# Nanobody design against a Steinernema ShKT domain-containing protein

A binder at this site must complement a mostly helical surface on which aromatic and aliphatic side chains lie among charged and polar ones. It has to cover the greasy parts without burying polar groups that lack partners. The target is a ShKT domain-containing protein from Steinernema, possibly one domain of it, and the binder is a nanobody. All structures and outcomes here are model predictions, untested by experiment.

Target sequence: MKISALYTVVVVSAIHHFCASERIDPLCDEYQRWEDEYKCGPKEYLIAYAKHYCYLFTEPDLVATFTPIGKKSVFCIRLCLLDRTQKYLSDKKAPFNATDCAELNRVEHVDFHPECYQECGFCKLQPTDVGAALFKRLSTAFCKKSN

Starting nanobody: QVQLVESGGGPVEAGGSLRLSCAASGRTDSIQGMAWFRQAPGKEREFLSVLRWDDDSTSIADSVKGRFTMSRDPAKITVYLQMNGLKPEDTAVYYCAAARGPLLDNFPYSGAYADWGQGTQVTVSS

The predicted pose of the binder on its target:
Amino acid sequence: MKISALYTVVVVSAIHHFCASERIDPLCDEYQRWEDEYKCGPKEYLIAYAKHYCYLFTEPDLVATFTPIGKKSVFCIRLCLLDRTQKYLSDKKAPFNATDCAELNRVEHVDFHPECYQECGFCKLQPTDVGAALFKRLSTAFCKKSN
Amino acid sequence: QVQLVESGGGPVEAGGSLRLSCAASGRTDSIQGMAWFRQAPGKEREFLSVLRWDDDSTSIADSVKGRFTMSRDPAKITVYLQMNGLKPEDTAVYYCAAARGPLLDNFPYSGAYADWGQGTQVTVSS
């Protein structure tokens, strides 16, 4: 197992490196296009959160564990978030300063994520639709009304 | 919303210790983890430590490992940063941050944290 796991890690890491650098999702790449324009930086919302999780939810091994209803809800959320971000940015002048980038991050976490999770039926899923652990973490974060 | 208030900063001699506190209030049931960052004058904000709510595990930046320890009060929504062996280069404003989404490998990045405190100044004299 260790020798097999080490070989697998080395080979998978090499393959993963090439596949990760070549894997393209036009929806998730919208976050990169916005980052290229607004220039908040690689540690900020557009890259370190939005693009990152958008790609995570396209990972075949993860998505294969979802029920059809779970897949539909997660895809709806990805589109909903892209739509809300596009609308938010449409009247904002690029590039952003630090205050603008912080406000984008706040609005995305506090408003857009809860709204999209609720609109896309995520909060009424069964835990098994996306896996109990993932459901618990995301529903706790985004399925309760703001105070 | 979540409100975060840091306290416990101030002047301290090199080699000394401080304990920072961050009290969370408001919609605290949405918190999935809390972190400490700092920002020295003219420098970018630096990740220090994160504590995850689900298993109380922590991660700490290599630059402060062995000197800084993060913990939380199990009875309150309060996290602490115990800072020992303080050096002049530790002089900075220290910020508390809270994550609403899951904390994976993005935990060192500002974009993972929706809520931030106002900061508390730590000044280490030589």
């Amino acid at each position: 197992m260790k020798i097999s796991a080490l070989y697998t890690v080395v080979v998978v890491s090499a393959i993963h490196h090439f596949c990760a650098s070549e894997r393209i999702d036009p929806l998730c790449d919208e976050y990169q296009r916005w980052e290229d324009e607004y220039k908040c930086g690689p540690k900020e919302y557009l890259i370190a959160y939005a693009k990152h999780y958008c790609y995570l939810f396209t990972e075949p091994d993860l998505v294969a564990t979802f029920t059809p209803i779970g897949k539909k809800s997660v895809f709806c959320i990805r589109l909903c978030l892209l739509d809300r971000t596009q609308k938010y940015l449409s009247d904002k002048k690029a590039p952003f300063n630090a205050t603008d980038c912080a406000e984008l991050n706040r609005v995305e976490h506090v408003d857009f994520h809860p709204e999209c999770y609720q609109e896309c039926g995520f909060c009424k899923l069964q835990p098994t639709d996306v896996g109990a652990a993932l459901f618990k973490r995301l529903s706790t974060a985004f399925c309760k009304k703001s105070n | 919303q979540v409100q975060l208030v840091e306290s416990g900063g101030g002047p301290v001699e090199a080699g000394g210790s401080l304990r920072l506190s961050c009290a969370a209030s408001g919609r605290t049931d949405s918190i999935q983890g809390m972190a400490w960052f700092r920002q020295a004058p003219g420098k970018e904000r630096e990740f220090l430590s994160v504590l995850r709510w689900d298993d109380d595990s922590t991660s700490i930046a290599d630059s402060v490992k062995g000197r800084f320890t993060m913990s939380r009060d199990p009875a309150k929504i309060t996290v602490y940063l115990q800072m020992n062996g303080l050096k002049p280069e530790d002089t900075a404003v220290y910020y508390c941050a809270a994550a609403r989404g899951p904390l994976l490998d993005n935990f060192p990045y500002s974009g993972a944290y929706a809520d931030w405190g106002q900061g508390t100044q730590v000044t280490v004299s030589s």

Numbering is sequential along each chain and follows no antibody scheme. Each variant is made from, and compared with, the best design so far, called the template.

## 1. Ser110→Pro

Ser110→Pro, in CDR3, is expected to enhance affinity and enters the template. Serine forms a backbone hydrogen bond with target Lys43, whereas proline packs against that residue, plausibly using the lysine's hydrocarbon stem. Binder Arg45 also gains a salt bridge to target Glu44, although binder Pro102 stops packing on target Tyr53.

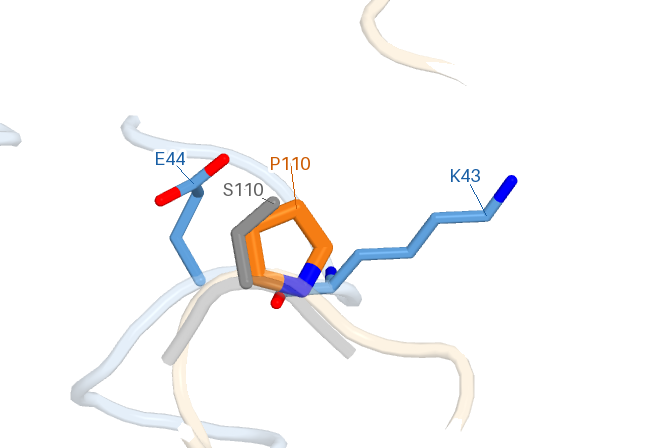
Ser110→Pro beside target Lys43 and Glu44, with the old side chain gray, the new one orange and target residues blue. Here and below, any dashes link polar atoms that lie close in one sampled model; the text follows the consensus of the predictions, so the two can differ.

## 2. Arg100→Tyr

Predicted binding is about the same with Arg100→Tyr in CDR3, so arginine stays. Both side chains pack on target Val110, which suggests that this contact needs no positive charge. A new hydrogen bond from binder Gln1 to target Arg106 brings no evident advantage.

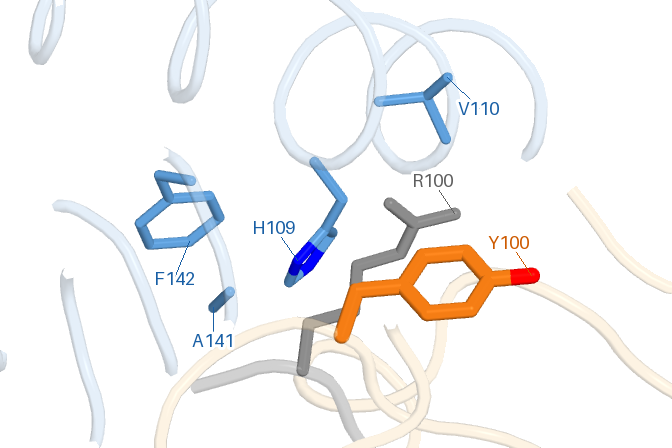
Arg100→Tyr with target His109, Val110, Ala141 and Phe142.

## 3. Arg27→Ser

The CDR1 change Arg27→Ser scores above the template and is carried forward. Arginine reaches target residues 144 to 146 in the starting model, but has no steady contact in the current template, and neither has serine. The contacts leave the gain unexplained.

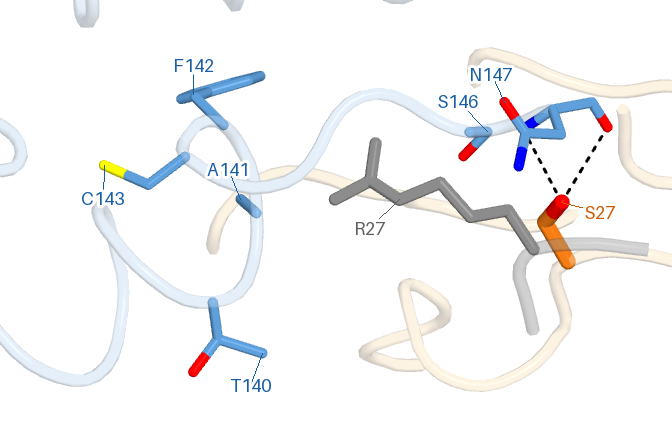
Arg27→Ser with target Thr140 to Cys143, Ser146 and Asn147.

## 4. Tyr109→Phe

Tyr109→Phe in CDR3 is expected to hurt and is dropped. Either ring packs on target Lys43 and Ala48. Since the only chemical difference is the hydroxyl, that group appears useful, although no contact shows why.

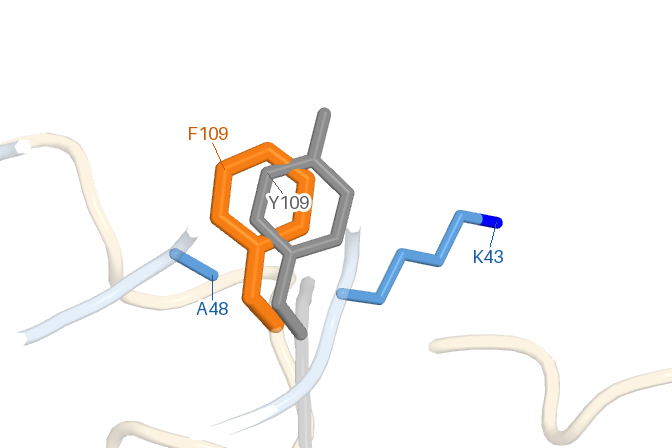
Tyr109→Phe beside target Lys43 and Ala48.

## 5. Gly111→Lys

With Gly111→Lys in CDR3, predicted binding is much weaker, and glycine is retained. The glycine backbone hydrogen-bonds to the backbone of target Lys43 and to target His109, while the variant cannot be placed reliably on the target. So close an approach probably leaves no room for a long, charged side chain.

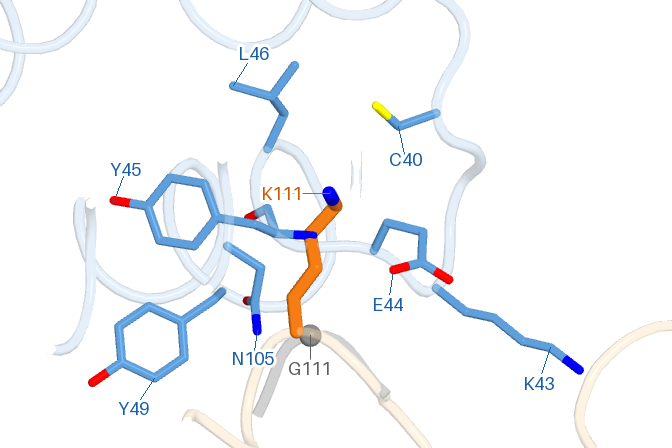
Gly111→Lys laid onto the earlier design's pose, near target Lys43, Glu44, Tyr45, Tyr49 and Asn105.

## 6. Asp55→Arg

Asp55→Arg in CDR2 leaves expected affinity essentially unchanged and is not adopted. Aspartate packs on target Lys2, and arginine finds no lasting partner. Tolerance of a charge reversal suggests that this contact contributes little.

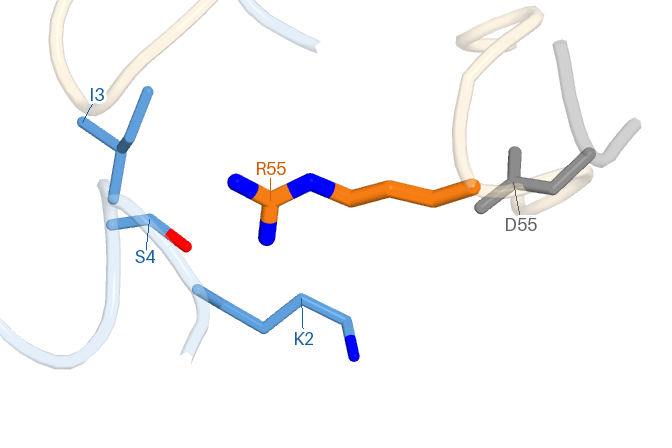
Asp55→Arg near target Lys2, Ile3 and Ser4.

## 7. Asp105→His

The CDR3 change Asp105→His scores far below the template and is discarded. Aspartate hydrogen-bonds to target His52, but histidine holds no steady contact, and binder Asn106 loses its hydrogen bond to the backbone of target Ala48. A compact carboxylate is probably a better partner for the target's imidazole than another ring.

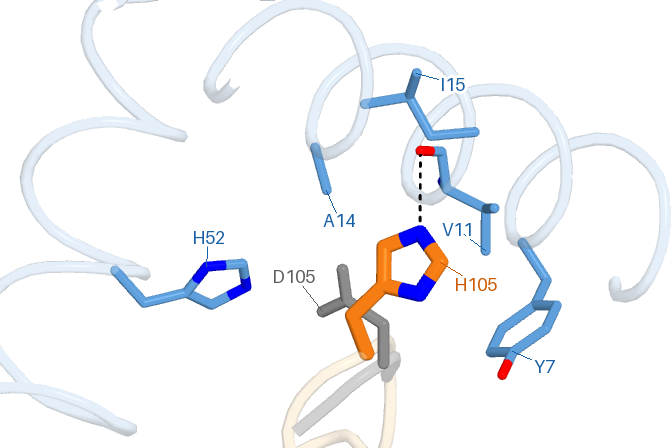
Asp105→His with target His52, Tyr7, Val11, Ala14 and Ile15.

## 8. Pro110→Asp

Pro110→Asp is expected neither to help nor to hurt, so proline remains. Aspartate packs on target Lys43 and restores the backbone hydrogen bond, but brings negative charge close to target Glu44. Binder Gln32 and Pro102 gain packing on target Ala141 and Phe142, respectively, while binder Gln32 and Asn106 lose hydrogen bonds to the target backbone. These effects may cancel, and proline's ring is evidently not essential.

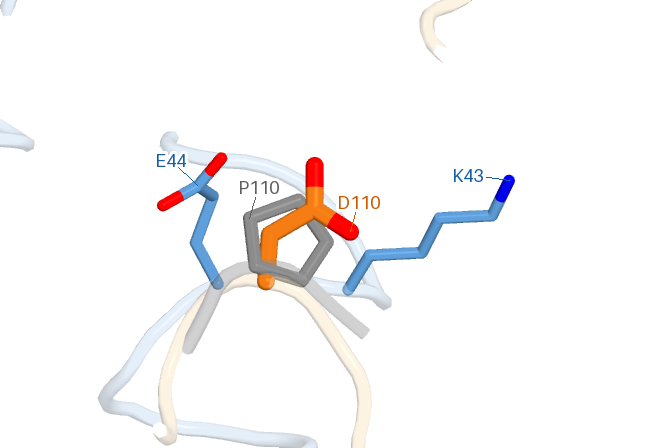
Pro110→Asp beside target Lys43 and Glu44.

## 9. Arg100→Ile

Arg100→Ile is expected to reduce affinity and is set aside. Isoleucine keeps the packing on target Val110 and adds target His109, yet binder Gly111 loses its hydrogen bond to that histidine, as does binder Asn106 to the target Ala48 backbone. Unlike arginine or tyrosine, isoleucine branches next to the backbone, which may disturb the loop.

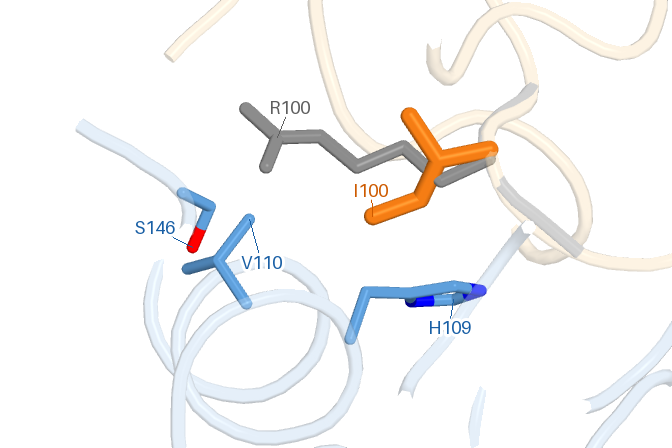
Arg100→Ile with target His109, Val110 and Ser146.

## 10. Phe107→Asp

Predicted binding is much stronger with Phe107→Asp in CDR3, and this variant becomes the template. Phenylalanine has no stable contact, whereas aspartate packs on target Tyr53 and hydrogen-bonds to it. A carboxylate is a good acceptor for a tyrosine hydroxyl, which plausibly explains the gain.

The surrounding interface also shifts. Binder Gln32 now packs on target Thr140 and Ala141, and binder Arg52 approaches the like-charged target Arg137. Binder Gln32, Pro102 and Asn106 give up hydrogen bonds to target Arg137, Tyr53 and Ala48, respectively.

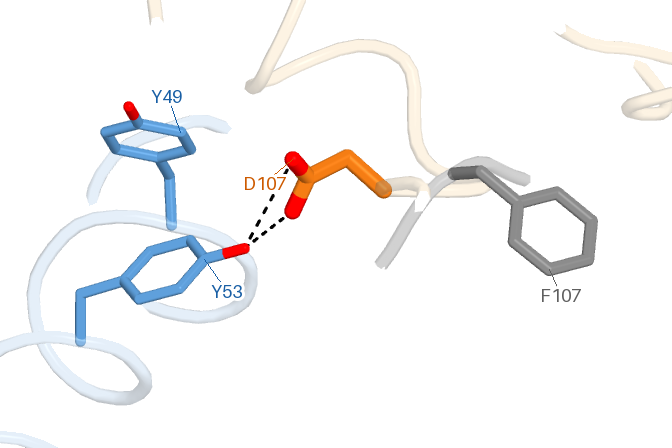
Phe107→Asp beside target Tyr49 and Tyr53.

## 11. Tyr113→His

Tyr113→His in CDR3 is expected to reduce affinity sharply and is rejected. Tyrosine hydrogen-bonds through its backbone to target Asn105, and the variant yields no dependable binding geometry. Histidine has the same backbone atoms, so the tyrosine side chain may help hold the loop in position.

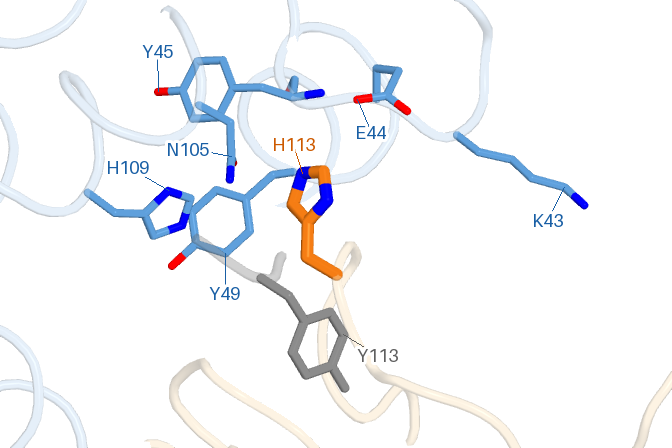
Tyr113→His with target Lys43, Tyr45, Tyr49, Asn105 and His109.

## 12. Ala112→Ser

Ala112→Ser in CDR3 scores well below the template, which keeps alanine. The methyl group packs on target Tyr49, while serine only grazes Tyr49 and His109, perhaps because a hydroxyl is poorly suited to this aromatic surface. Binder Arg100 and Pro102 lose packing on target His109 and Arg137, respectively. New contacts between binder Asn106 and target Tyr53 do not compensate, nor does relief of the repulsion between binder Arg52 and target Arg137.

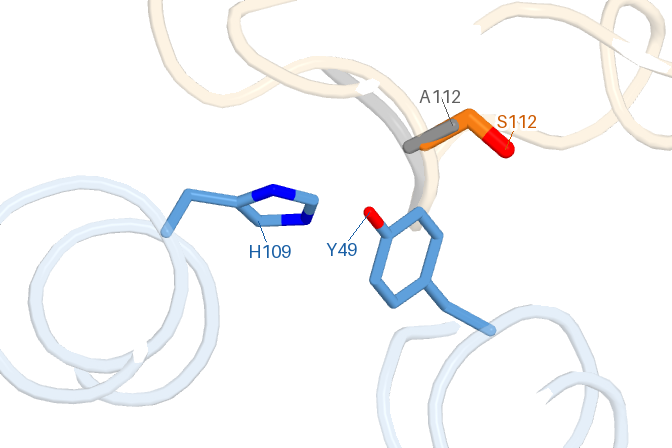
Ala112→Ser beside target Tyr49 and His109.

## 13. Leu103→Phe

The CDR3 change Leu103→Phe is expected to hurt considerably and is not kept. Both residues merely brush target Tyr53 and Arg137, so direct contacts do not explain the loss. The larger ring may reshape the loop: binder Leu104 and Asn106 gain hydrogen bonds to Tyr53, while binder Arg100 and Pro102 lose packing on target His109 and Ala141, respectively.

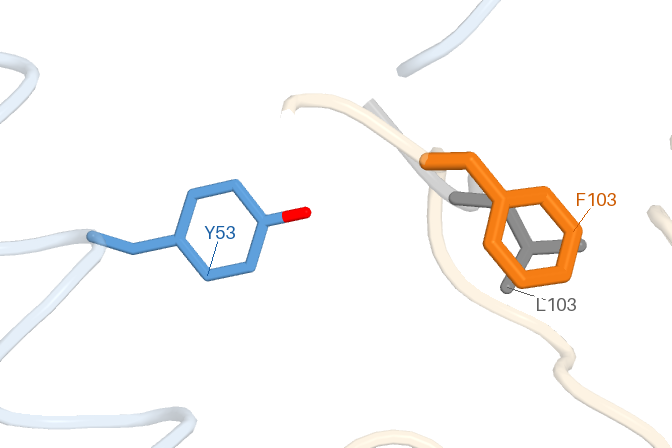
Leu103→Phe near target Tyr53.

## 14. Ala114→Asp

Predicted binding is far weaker for Ala114→Asp in CDR3, and the template stands. Alanine packs on target His109, whereas the variant has no credible modelled complex. A larger, polar group may not fit where the methyl sits.

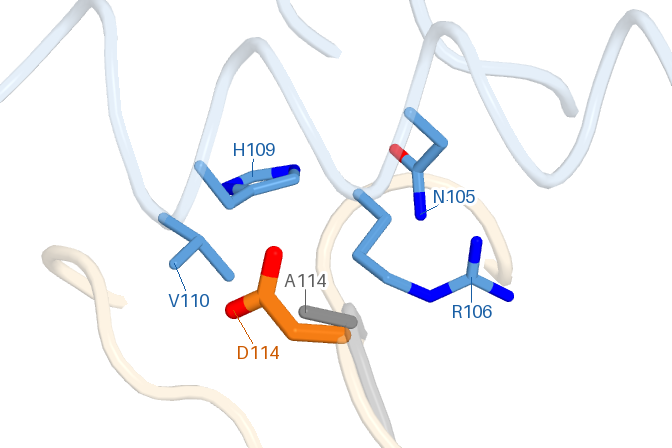
Ala114→Asp laid onto the earlier design's pose, near target Asn105, Arg106, His109 and Val110.

## 15. Ala114→Asn

Ala114→Asn likewise scores far below the template and is dropped. Alanine's packing on target His109 again gives way to an uncertain placement. Asparagine is neutral, so size or polarity is a likelier cause than charge alone.

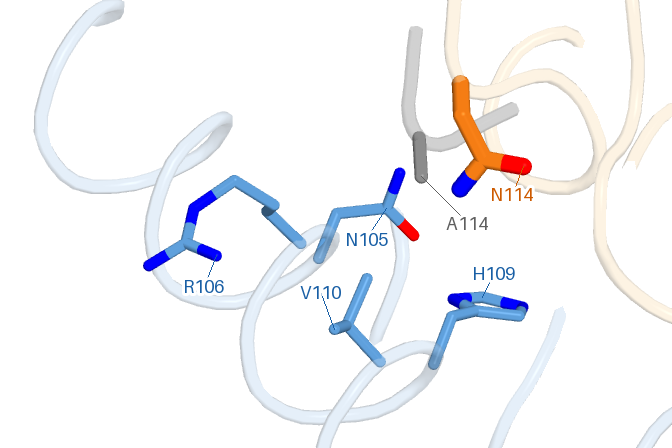
Ala114→Asn with target Asn105, Arg106, His109 and Val110.

## 16. Tyr113→Phe

With Tyr113→Phe, predicted binding is much weaker, so tyrosine stays. The backbone hydrogen bond to target Asn105 survives, but binder Asp105 loses its backbone hydrogen bond to target Tyr53, and binder Asp107 loses both its hydrogen bond and its packing there. Phenylalanine and histidine both lack the phenolic hydroxyl, which may therefore support the loop's shape indirectly.

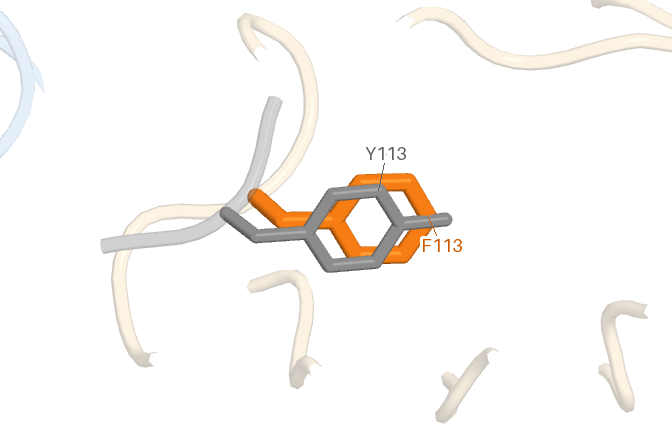
Close-up of Tyr113→Phe, with no target residue near enough to be drawn.

## The final design and the target's preferences

The best design is variant 10, which carries Ser110→Pro + Arg27→Ser + Phe107→Asp. It scores far above the starting nanobody, and its interface is modelled with confidence.

Final nanobody: QVQLVESGGGPVEAGGSLRLSCAASGSTDSIQGMAWFRQAPGKEREFLSVLRWDDDSTSIADSVKGRFTMSRDPAKITVYLQMNGLKPEDTAVYYCAAARGPLLDNDPYPGAYADWGQGTQVTVSS

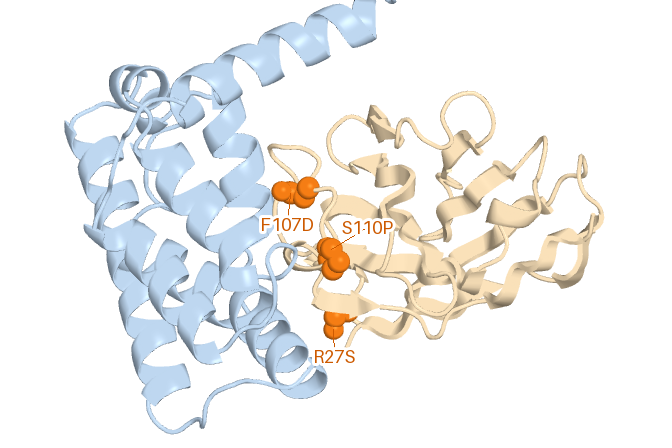
The final complex, with the target pale blue, the binder pale orange and side chains that differ from the start as orange spheres.

The predictions favor an interface carried mainly by CDR3. Aspartates at binder positions 105 and 107 hydrogen-bond to target His52 and Tyr53. The stretch facing target Lys43, Tyr49 and His109 calls for small residues: Gly111, Ala112 and Ala114. Tyrosine is preferred at binder positions 109 and 113, and leucine at 103. Position 110 accepts proline or aspartate, each packing on target Lys43, and position 100 accepts arginine or tyrosine. Serine is favored over arginine at 27, for unclear reasons.

Other contacts in the final model are not shown to be necessary. Binder Pro102 and Leu104 cover the target patch around Leu134, Leu138 and Phe142. Binder Asp54 and Asp55 form salt bridges with target Arg137, while framework Glu44 and Arg45 pair with target Lys43 and Glu44, respectively.

The predictions disfavor larger or more polar side chains at binder positions 111, 112 and 114, loss of the tyrosine hydroxyl at 109 or 113, isoleucine at 100, phenylalanine at 103 and histidine at 105.